# Editing a nanobody against a DUF721 protein

The target is a DUF721 domain-containing protein from Bacteroidia, and the sequence used here may be just one domain of it.

Target sequence: MRKRNTESIGEVLRQFFEENQFFKRKFAESRAVTGWSKLLGSMISSYTTNIYLRNGVLYVSLSSSVLRSELMMAKDKLIAKLNEHAGMPVVNDIVFR

The site is mostly helical, covering target residues K38 to Y47 and S64 to H85. It mixes hydrophobic side chains, such as L39, L40, M43 and L71, with charged ones, such as E70, K77 and K81. The binder is a 120-residue nanobody.

Starting design: EVQLAESGGGLVEPGGSLRLSCAASGRPISRYIMGWGRQAPGKQRELVATITTRGLTDYVDSVKGRFTISRDNAKNTVYLQMNSLKPEDTAVYYCNAIDLARLPFGEDSWGQGTQVTVSS

The predicted pose of the binder on its target:
């Protein structure tokens, strides 16, 4: 009975670290999405019609098929730079639509 | 860093033609996505034409069939051939360059612009 409403110190510390990592990841994910326009500049931003991050995949909609193809060839470099900007590895892939 | 200088603008009658040049210096343009934008008085700058590092091109609908973007990497120069010009093409035309390999923050490079005026 004395332990029903009491968590161990180990459980409290684990919950704290888990909550902190959750917020760090959410902040990093927001930075990755907003980093697209900062990383690529005004030309490519003007062709970007939608962008969002879900389950480690950044979905990018582009109104130019030739730019889509060019960016697809640079995918690995873009992922590395977006994660560097975000401060942690939150982008695992980019899907161009 | 790349520096861009536009030239070739001028006054032309409707239906006429102009060829704009964008001379680049500081870096070879072979690794750059190049483009032309334009800004009419009181309006926002709009992209007009884009050419990839492999030479693939794209245009906004209002200039398709009339404008042709090209690049000469050996001369470090980008061109915009403008045919069948209309009064609504009147604007300052700017060259733009993006190097995807220089991330984390690629900054757009824009020139200072060249004026194109289409009037009778």
């Amino acid at each position: 009975m004395r332990k029903r409403n009491t968590e161990s110190i180990g459980e409290v510390l684990r919950q704290f670290f888990e909550e902190n990592q959750f917020f760090k990841r959410k902040f990093a994910e927001s930075r990755a999405v907003t980093g697209w326009s900062k990383l690529l500049g005004s030309m490519i931003s003007s062709y970007t019609t939608n962008i969002y991050l879900r389950n480690g995949v950044l979905y990018v909609s582009l109104s130019s098929s030739v730019l889509r193809s060019e960016l697809m060839m640079a995918k690995d470099k873009l992922i590395a730079k977006l994660n560097e900007h975000a401060g942690m590895p939150v982008v695992n892939d980019i899907v161009f639509r | 860093e790349v520096q861009l200088a536009e030239s070739g603008g001028g006054l032309v009658e409707p239906g006429g033609s102009l060829r704009l040049s964008c001379a680049a210096s500081g870096r070879p343009i072979s690794r750059y996505i190049m483009g032309w934008g334009r800004q009419a008085p009181g309006k926002q700058r709009e992209l007009v034409a884009t050419i990839t590092t492999r030479g693939l091109t794209d245009y906004v609908d209002s200039v398709k069939g009339r404008f042709t973007i090209s690049r000469d990497n050996a001369k470090n120069t980008v061109y915009l051939q403008m045919n069948s010009l209309k009064p609504e093409d009147t604007a300052v035309y700017y060259c733009n360059a993006i190097d995807l390999a220089r991330l984390p923050f690629g900054e757009d490079s824009w020139g200072q612009g060249t004026q194109v005026t289409v009037s009778s």

Numbering runs sequentially along each chain, not by an antibody scheme. Every structure and every effect on binding here comes from computation, not experiment. Each round edits the best design so far, the parent.

## Round 1: M34V

Binder M34, in CDR1, only grazes target M43. With valine in its place, predicted binding goes up, and M34V is carried forward.

V34 is just as marginal a contact, but hydrogen bonds appear elsewhere, from binder D58 to the target's S65 backbone and from binder W110 to target S42. The effect is probably indirect, perhaps a small shift in how the loops sit.

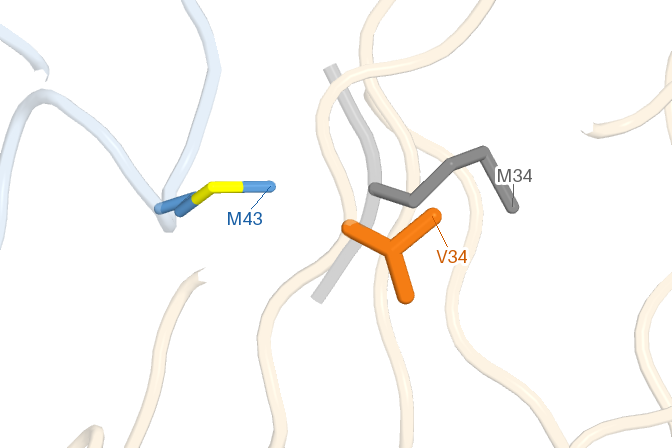
M34V beside target M43, with the old side chain in gray, the new one in orange and the target's residues in blue. The close-ups each come from a single predicted structure, whose polar contacts are dashed; the text goes by what most predictions agree on, which may be fewer bonds.

## Round 2: L56F

Binder L56, in CDR2, makes glancing contact with target V66. The computed verdict on phenylalanine is neutral, so the parent stands.

The ring does rest against V66, but extra packing at this spot seems to be worth little.

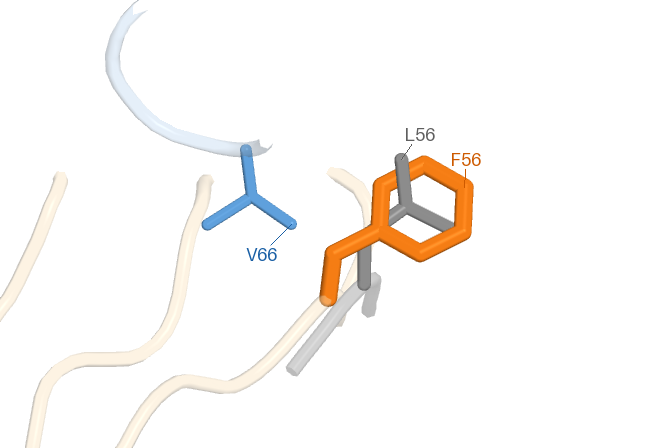
L56F beside target V66.

## Round 3: F105P

Binder F105, in CDR3, lies against target L39 and L40. Following F105P, the nanobody is predicted to bind more strongly, and this becomes the parent.

P105 keeps only L40, and binder L103 and D108 give up some packing. In exchange, binder I33 reaches target M43, T50 meets target Y47, and the T53 backbone hydrogen-bonds to target E70. Proline restricts the backbone and may hold CDR3 in a shape that seats the whole binder better.

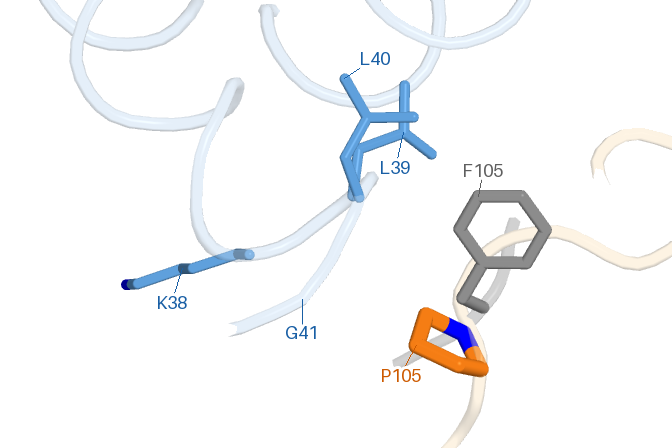
F105P with target K38, L39, L40 and G41.

## Round 4: R54V, D58S and L100I

In CDR2, binder R54 forms a salt bridge with target E70 and touches M73, while D58 hydrogen-bonds to target S64 and contacts V66. In CDR3, L100 sits against target E70, L71 and A74. With all three edits included, the binder is expected to fall far short of the parent, and they are dropped.

V54 hardly reaches E70, S58 keeps only the hydrogen bond, and I100 trades E70 for L78. The lost salt bridge or the altered branching at 100 could be responsible, but this round cannot separate them.

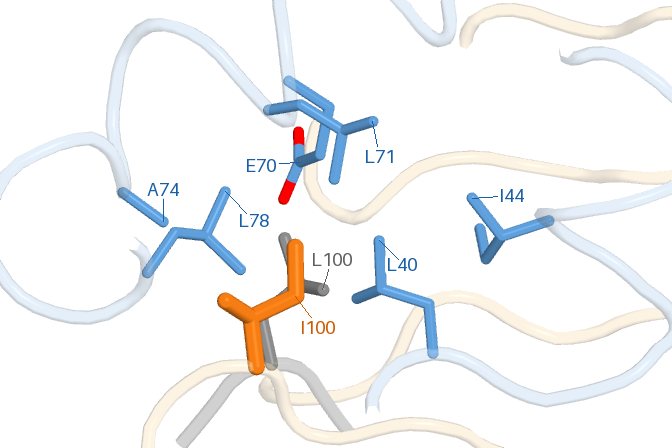
L100I among target L40, I44, E70, L71, A74 and L78.

## Round 5: A101L, P105F and D108E

All three lie in CDR3. Binder A101 brushes target K77, P105 contacts L40, and D108 hydrogen-bonds to the side chain and backbone of target S42. When the edits are introduced, predicted binding weakens, so the parent stays.

E108 adds contacts across target G41 to M43, but L101 still only brushes K77, F105 skims K38 and L39, and binder T50 stops packing on target Y47. Undoing the helpful proline is a plausible cause, though it is not isolated here.

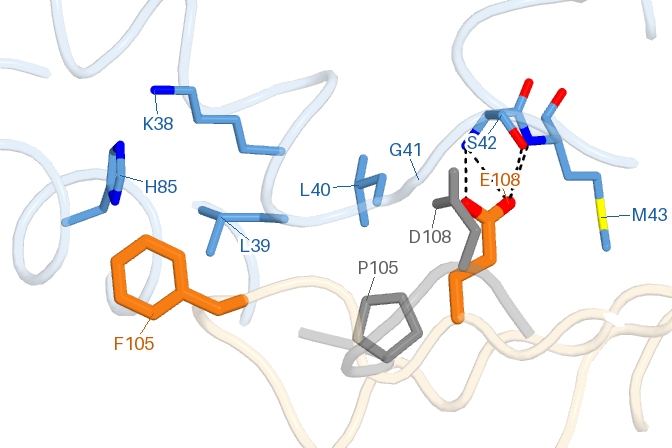
D108E and P105F with target K38 to M43 and H85.

## Round 6: L56G, D58V and A101E

Binder L56 now rests on target V66, D58 engages S64 and V66, and A101 is just within reach of K77. With these substitutions, modelled binding rises, and all three are carried forward.

G56 nearly lets go of V66. V58 exchanges the hydrogen bond for packing against target Y47 and S64, and E101 forms a salt bridge with K77. A nonpolar side chain beside a tyrosine ring and an acid beside a lysine both make chemical sense, but neither can be credited alone.

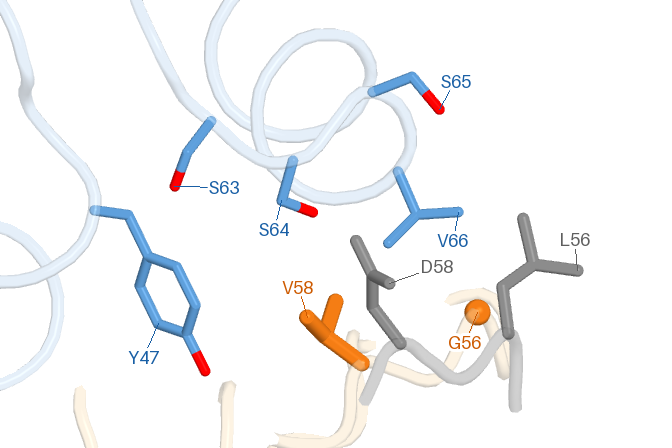
D58V and L56G with target Y47 and S63 to V66.

## Round 7: I98F

Binder I98, in CDR3, contacts target M43. Phenylalanine is computed to be detrimental and is not kept.

F98 spreads across target L40, M43 and I44, and binder P105 picks up L39, so the contacts do not explain the decline. The rigid ring may simply fit this hydrophobic patch less comfortably.

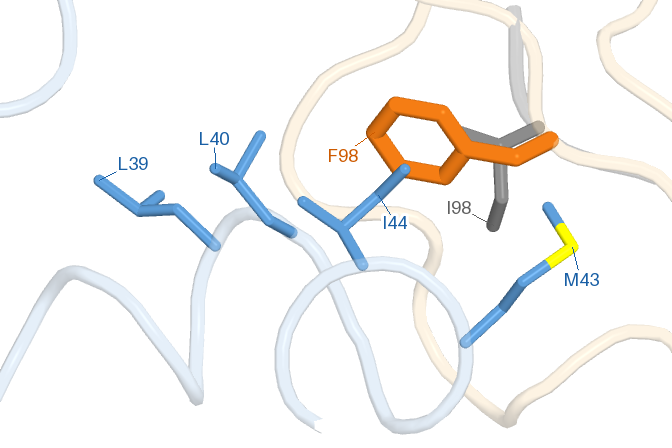
I98F with target L39, L40, M43 and I44.

## Round 8: I33F, G35D and L100T

In CDR1, binder I33 lies against target M43 and E70, and G35 is at the fringe of M43. L100 contacts target E70, L71 and A74. After these edits, the nanobody is predicted to bind far more weakly, and the parent is retained.

The model cannot place the variant reliably, so its contacts cannot be read. Added bulk at 33, a charge near methionine and a smaller, polar residue at 100 are all possible causes.

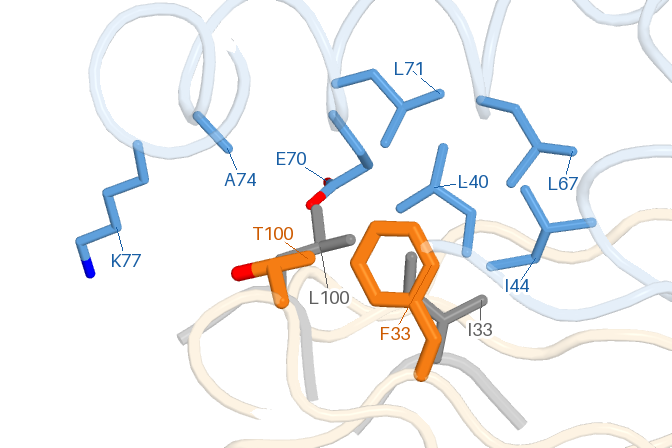
I33F and L100T with target L40, I44, L67, E70, L71, A74 and K77.

## Round 9: E101L

Binder E101 pairs with target K77 in a salt bridge. With leucine there, the binder is expected to track the parent closely, and E101 stays.

L101 makes only slight contact with K77, while binder I98 gains target L40. The salt bridge appears dispensable, as solvent-exposed ones often are, which suggests that the round 6 gain owes more to its CDR2 edits.

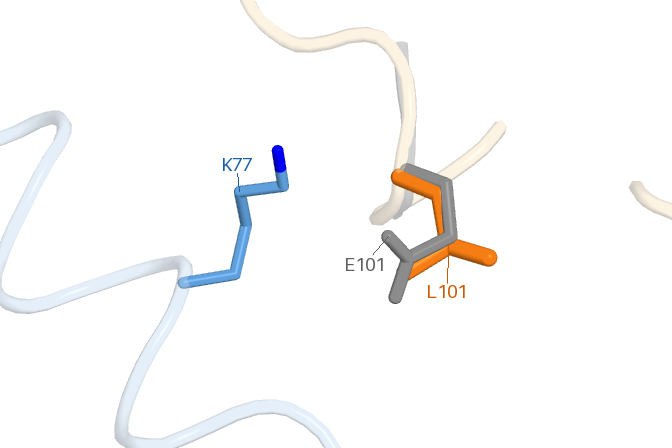
E101L beside target K77.

## Round 10: I33P

Binder I33 spans target M43 and E70. When proline is introduced, predicted binding is severely weakened, and the edit is discarded.

No trustworthy binding arrangement emerges, and this time a single edit is responsible. Proline shortens the side chain's reach and removes a backbone NH, so it could disturb either the packing or the shape of CDR1.

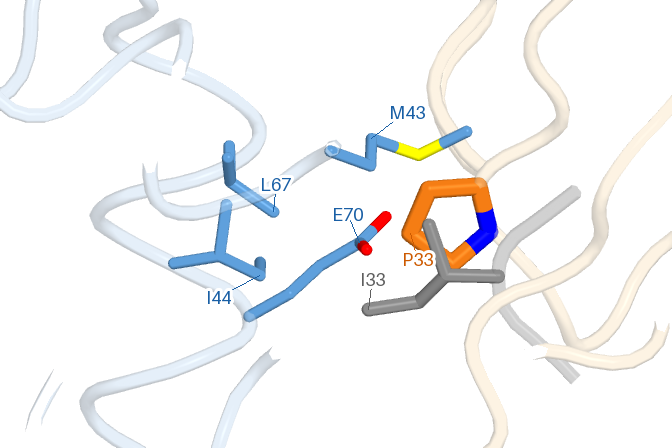
I33P with target M43, I44, L67 and E70.

## Round 11: L100G

Binder L100 nestles against target E70, L71 and A74. With glycine, computed binding drops steeply, so leucine remains.

Again the complex cannot be modelled with confidence. Glycine removes the entire side chain and loosens the loop, so L100 is likely a hydrophobic anchor. That would also fit rounds 4 and 8, where it was replaced along with other residues.

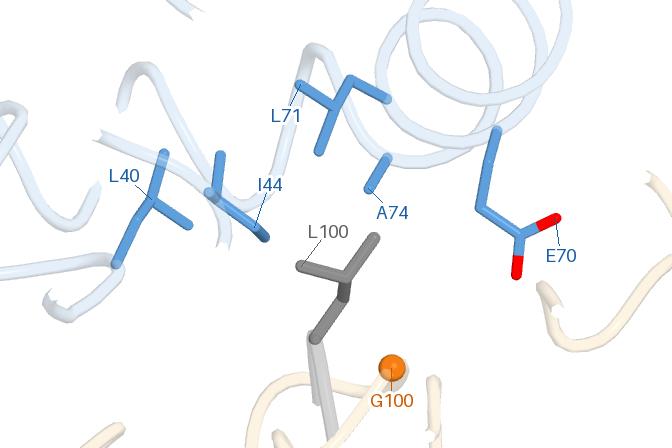
L100G, overlaid on the parent's pose, with target L40, I44, E70, L71 and A74.

## Round 12: T53A

Binder T53, in CDR2, touches target E70 and hydrogen-bonds to it through both side chain and backbone. Alanine proves inconsequential in the prediction, and the parent is unchanged.

A53 preserves the backbone bond. Neighbouring T52 gains a hydrogen bond to E70 while leaving target V66, which may compensate for the missing hydroxyl.

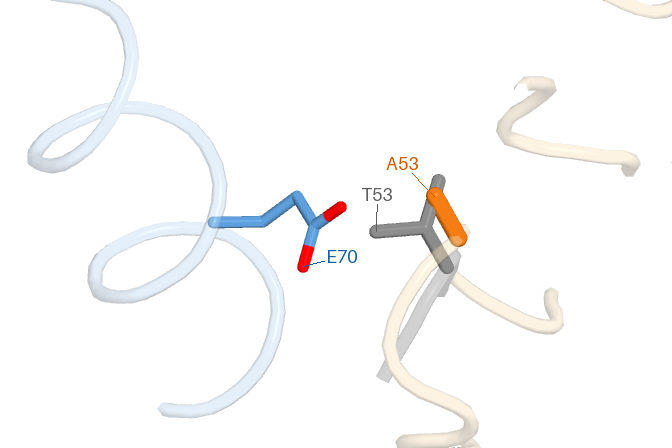
T53A beside target E70.

## Round 13: G35W and P104R

Binder G35 has only a faint contact with target M43, and P104, in CDR3, rests on target L39. Following both edits, the nanobody is predicted to bind more tightly, and the pair enters the parent.

W35 packs against M43, whereas R104 merely skims K38 and L39. Binder T50 moves from target Y47 to M43, I33 leaves M43, and I98 and P105 gain target L40 and L39, respectively. Tryptophan filling space beside the methionine is an attractive explanation, but neither edit is tested alone.

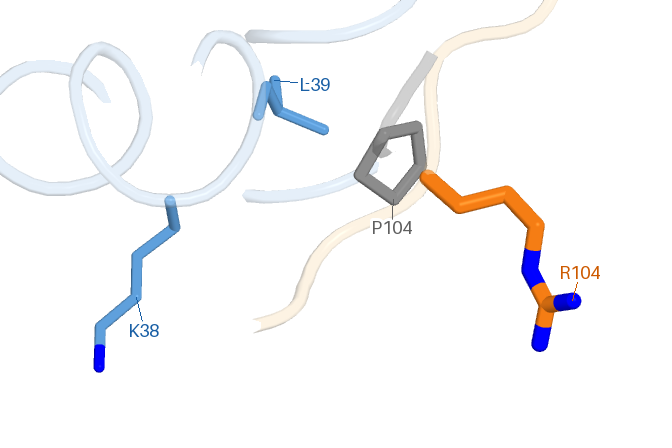
P104R with target K38 and L39.

## Round 14: I33R and R104P

Binder I33 now contacts target E70, and R104 is loosely associated with K38 and L39. With these edits included, the binder is expected to underperform the parent badly, and neither is kept.

There is no dependable model of the complex. Since P104 was present in earlier parents, I33R is the likelier cause. Arginine might seem a natural partner for E70, but there may be no room for a long, charged side chain here.

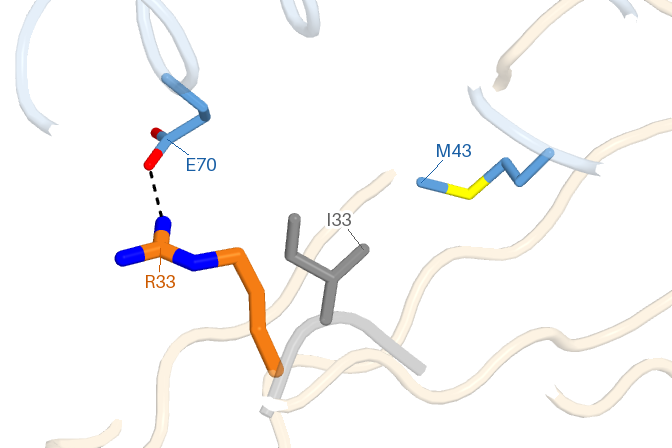
I33R with target M43 and E70.

## Round 15: D99N

Binder D99, in CDR3, has no persistent contact with the target. When asparagine is introduced, predicted binding is essentially unchanged, and D99 is retained.

N99 does not engage the target either, although binder L103 loses target L39. The charge at this position seems to matter little.

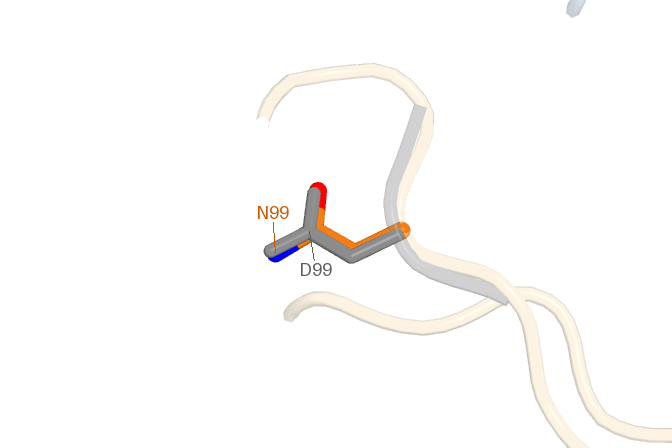
D99N, with no target residue close enough to be drawn.

## Round 16: P105M

Binder P105 sits on target L39. With methionine, modelled binding goes down, so proline stays.

M105 reaches the target's G35, K38, L39 and H85, and binder L103 gains target L78. A broader contact with a poorer outcome supports the idea from round 3 that proline contributes through loop shape.

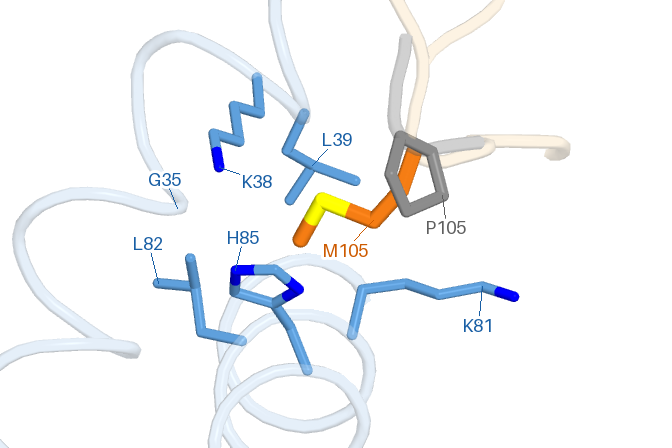
P105M with target G35, K38, L39, K81, L82 and H85.

## Round 17: L103Y and P105D

Binder L103, in CDR3, lies against target L39, L40 and K81, and its backbone hydrogen-bonds to K81. P105 contacts L39. The computed verdict on the pair is unfavorable, and the parent stands.

Y103 keeps only L39, D105 has no lasting contact, and binder L100 slips off target E70. Poorer hydrophobic fit and the loss of proline's restraint could both contribute.

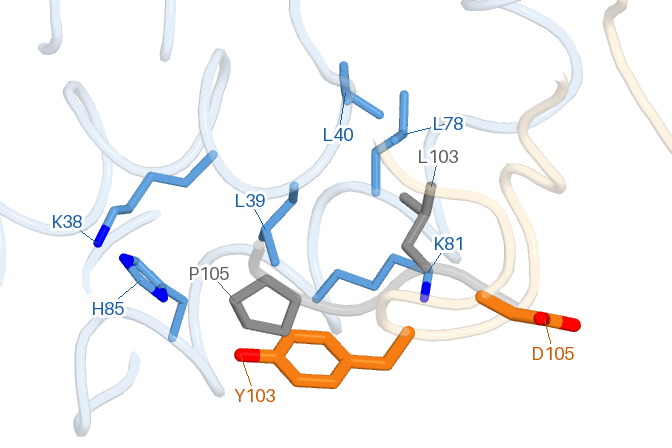
L103Y and P105D with target K38, L39, L40, L78, K81 and H85.

## Round 18: E101L

In the current parent, binder E101 both packs against target K77 and forms a salt bridge with it. Following E101L, the nanobody is predicted to bind about as strongly as before, and glutamate is kept.

L101 lies along K77, so contact with the lysine's aliphatic stem may serve as well as pairing with its charge.

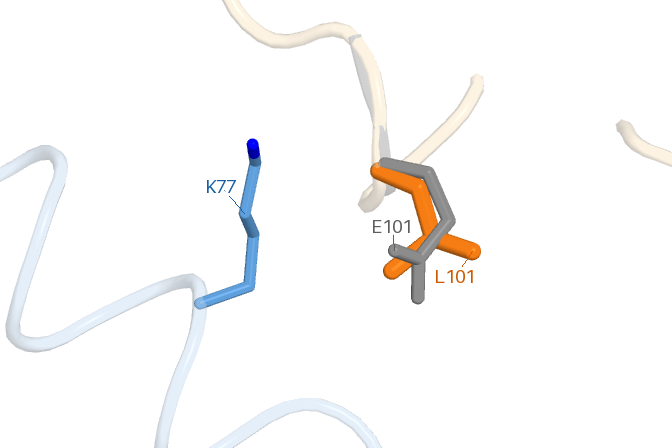
E101L next to target K77.

## The resulting design

The best design is the round 13 parent, which carries M34V, G35W, L56G, D58V, A101E, P104R and F105P. Its predicted binding is far better than that of the starting design, and its interface is modelled with confidence.

Final design: EVQLAESGGGLVEPGGSLRLSCAASGRPISRYIVWWGRQAPGKQRELVATITTRGGTVYVDSVKGRFTISRDNAKNTVYLQMNSLKPEDTAVYYCNAIDLERLRPGEDSWGQGTQVTVSS

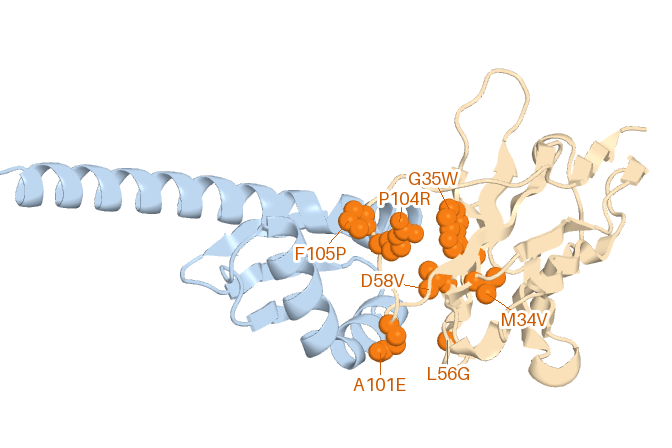
The whole final complex, with the target in pale blue, the binder in pale orange and the side chains that differ from the start as orange spheres.

## What this target wants from a binder

The predictions favor well-fitted hydrophobic side chains against the target's helices. Binder L100, on target L71 and A74, and I33, against target E70, look the most important, since every variant that changes either fares far worse. Isoleucine is preferred to phenylalanine at 98, and proline appears to be the best residue tried at 105, beside target L39. The favored design also covers target M43 with W35, Y47 with V58, and L39, L40 and K81 with L103, though none of these is tested alone.

Polar contacts complete the modelled interface: binder T53 bonds to target E70, D108 to S42, and the backbones of L103 and G106 to K81 and K38. The T53 hydroxyl and the E101 salt bridge appear replaceable, and positions 56 and 99 tolerate the changes tried.

The predictions argue against proline at 33, and probably bulky or charged residues there too, against stripping the side chain at 100, and against giving up proline at 105. They also caution against enlarging a side chain merely to touch more of the target, since both I98F and P105M do so and lower predicted binding.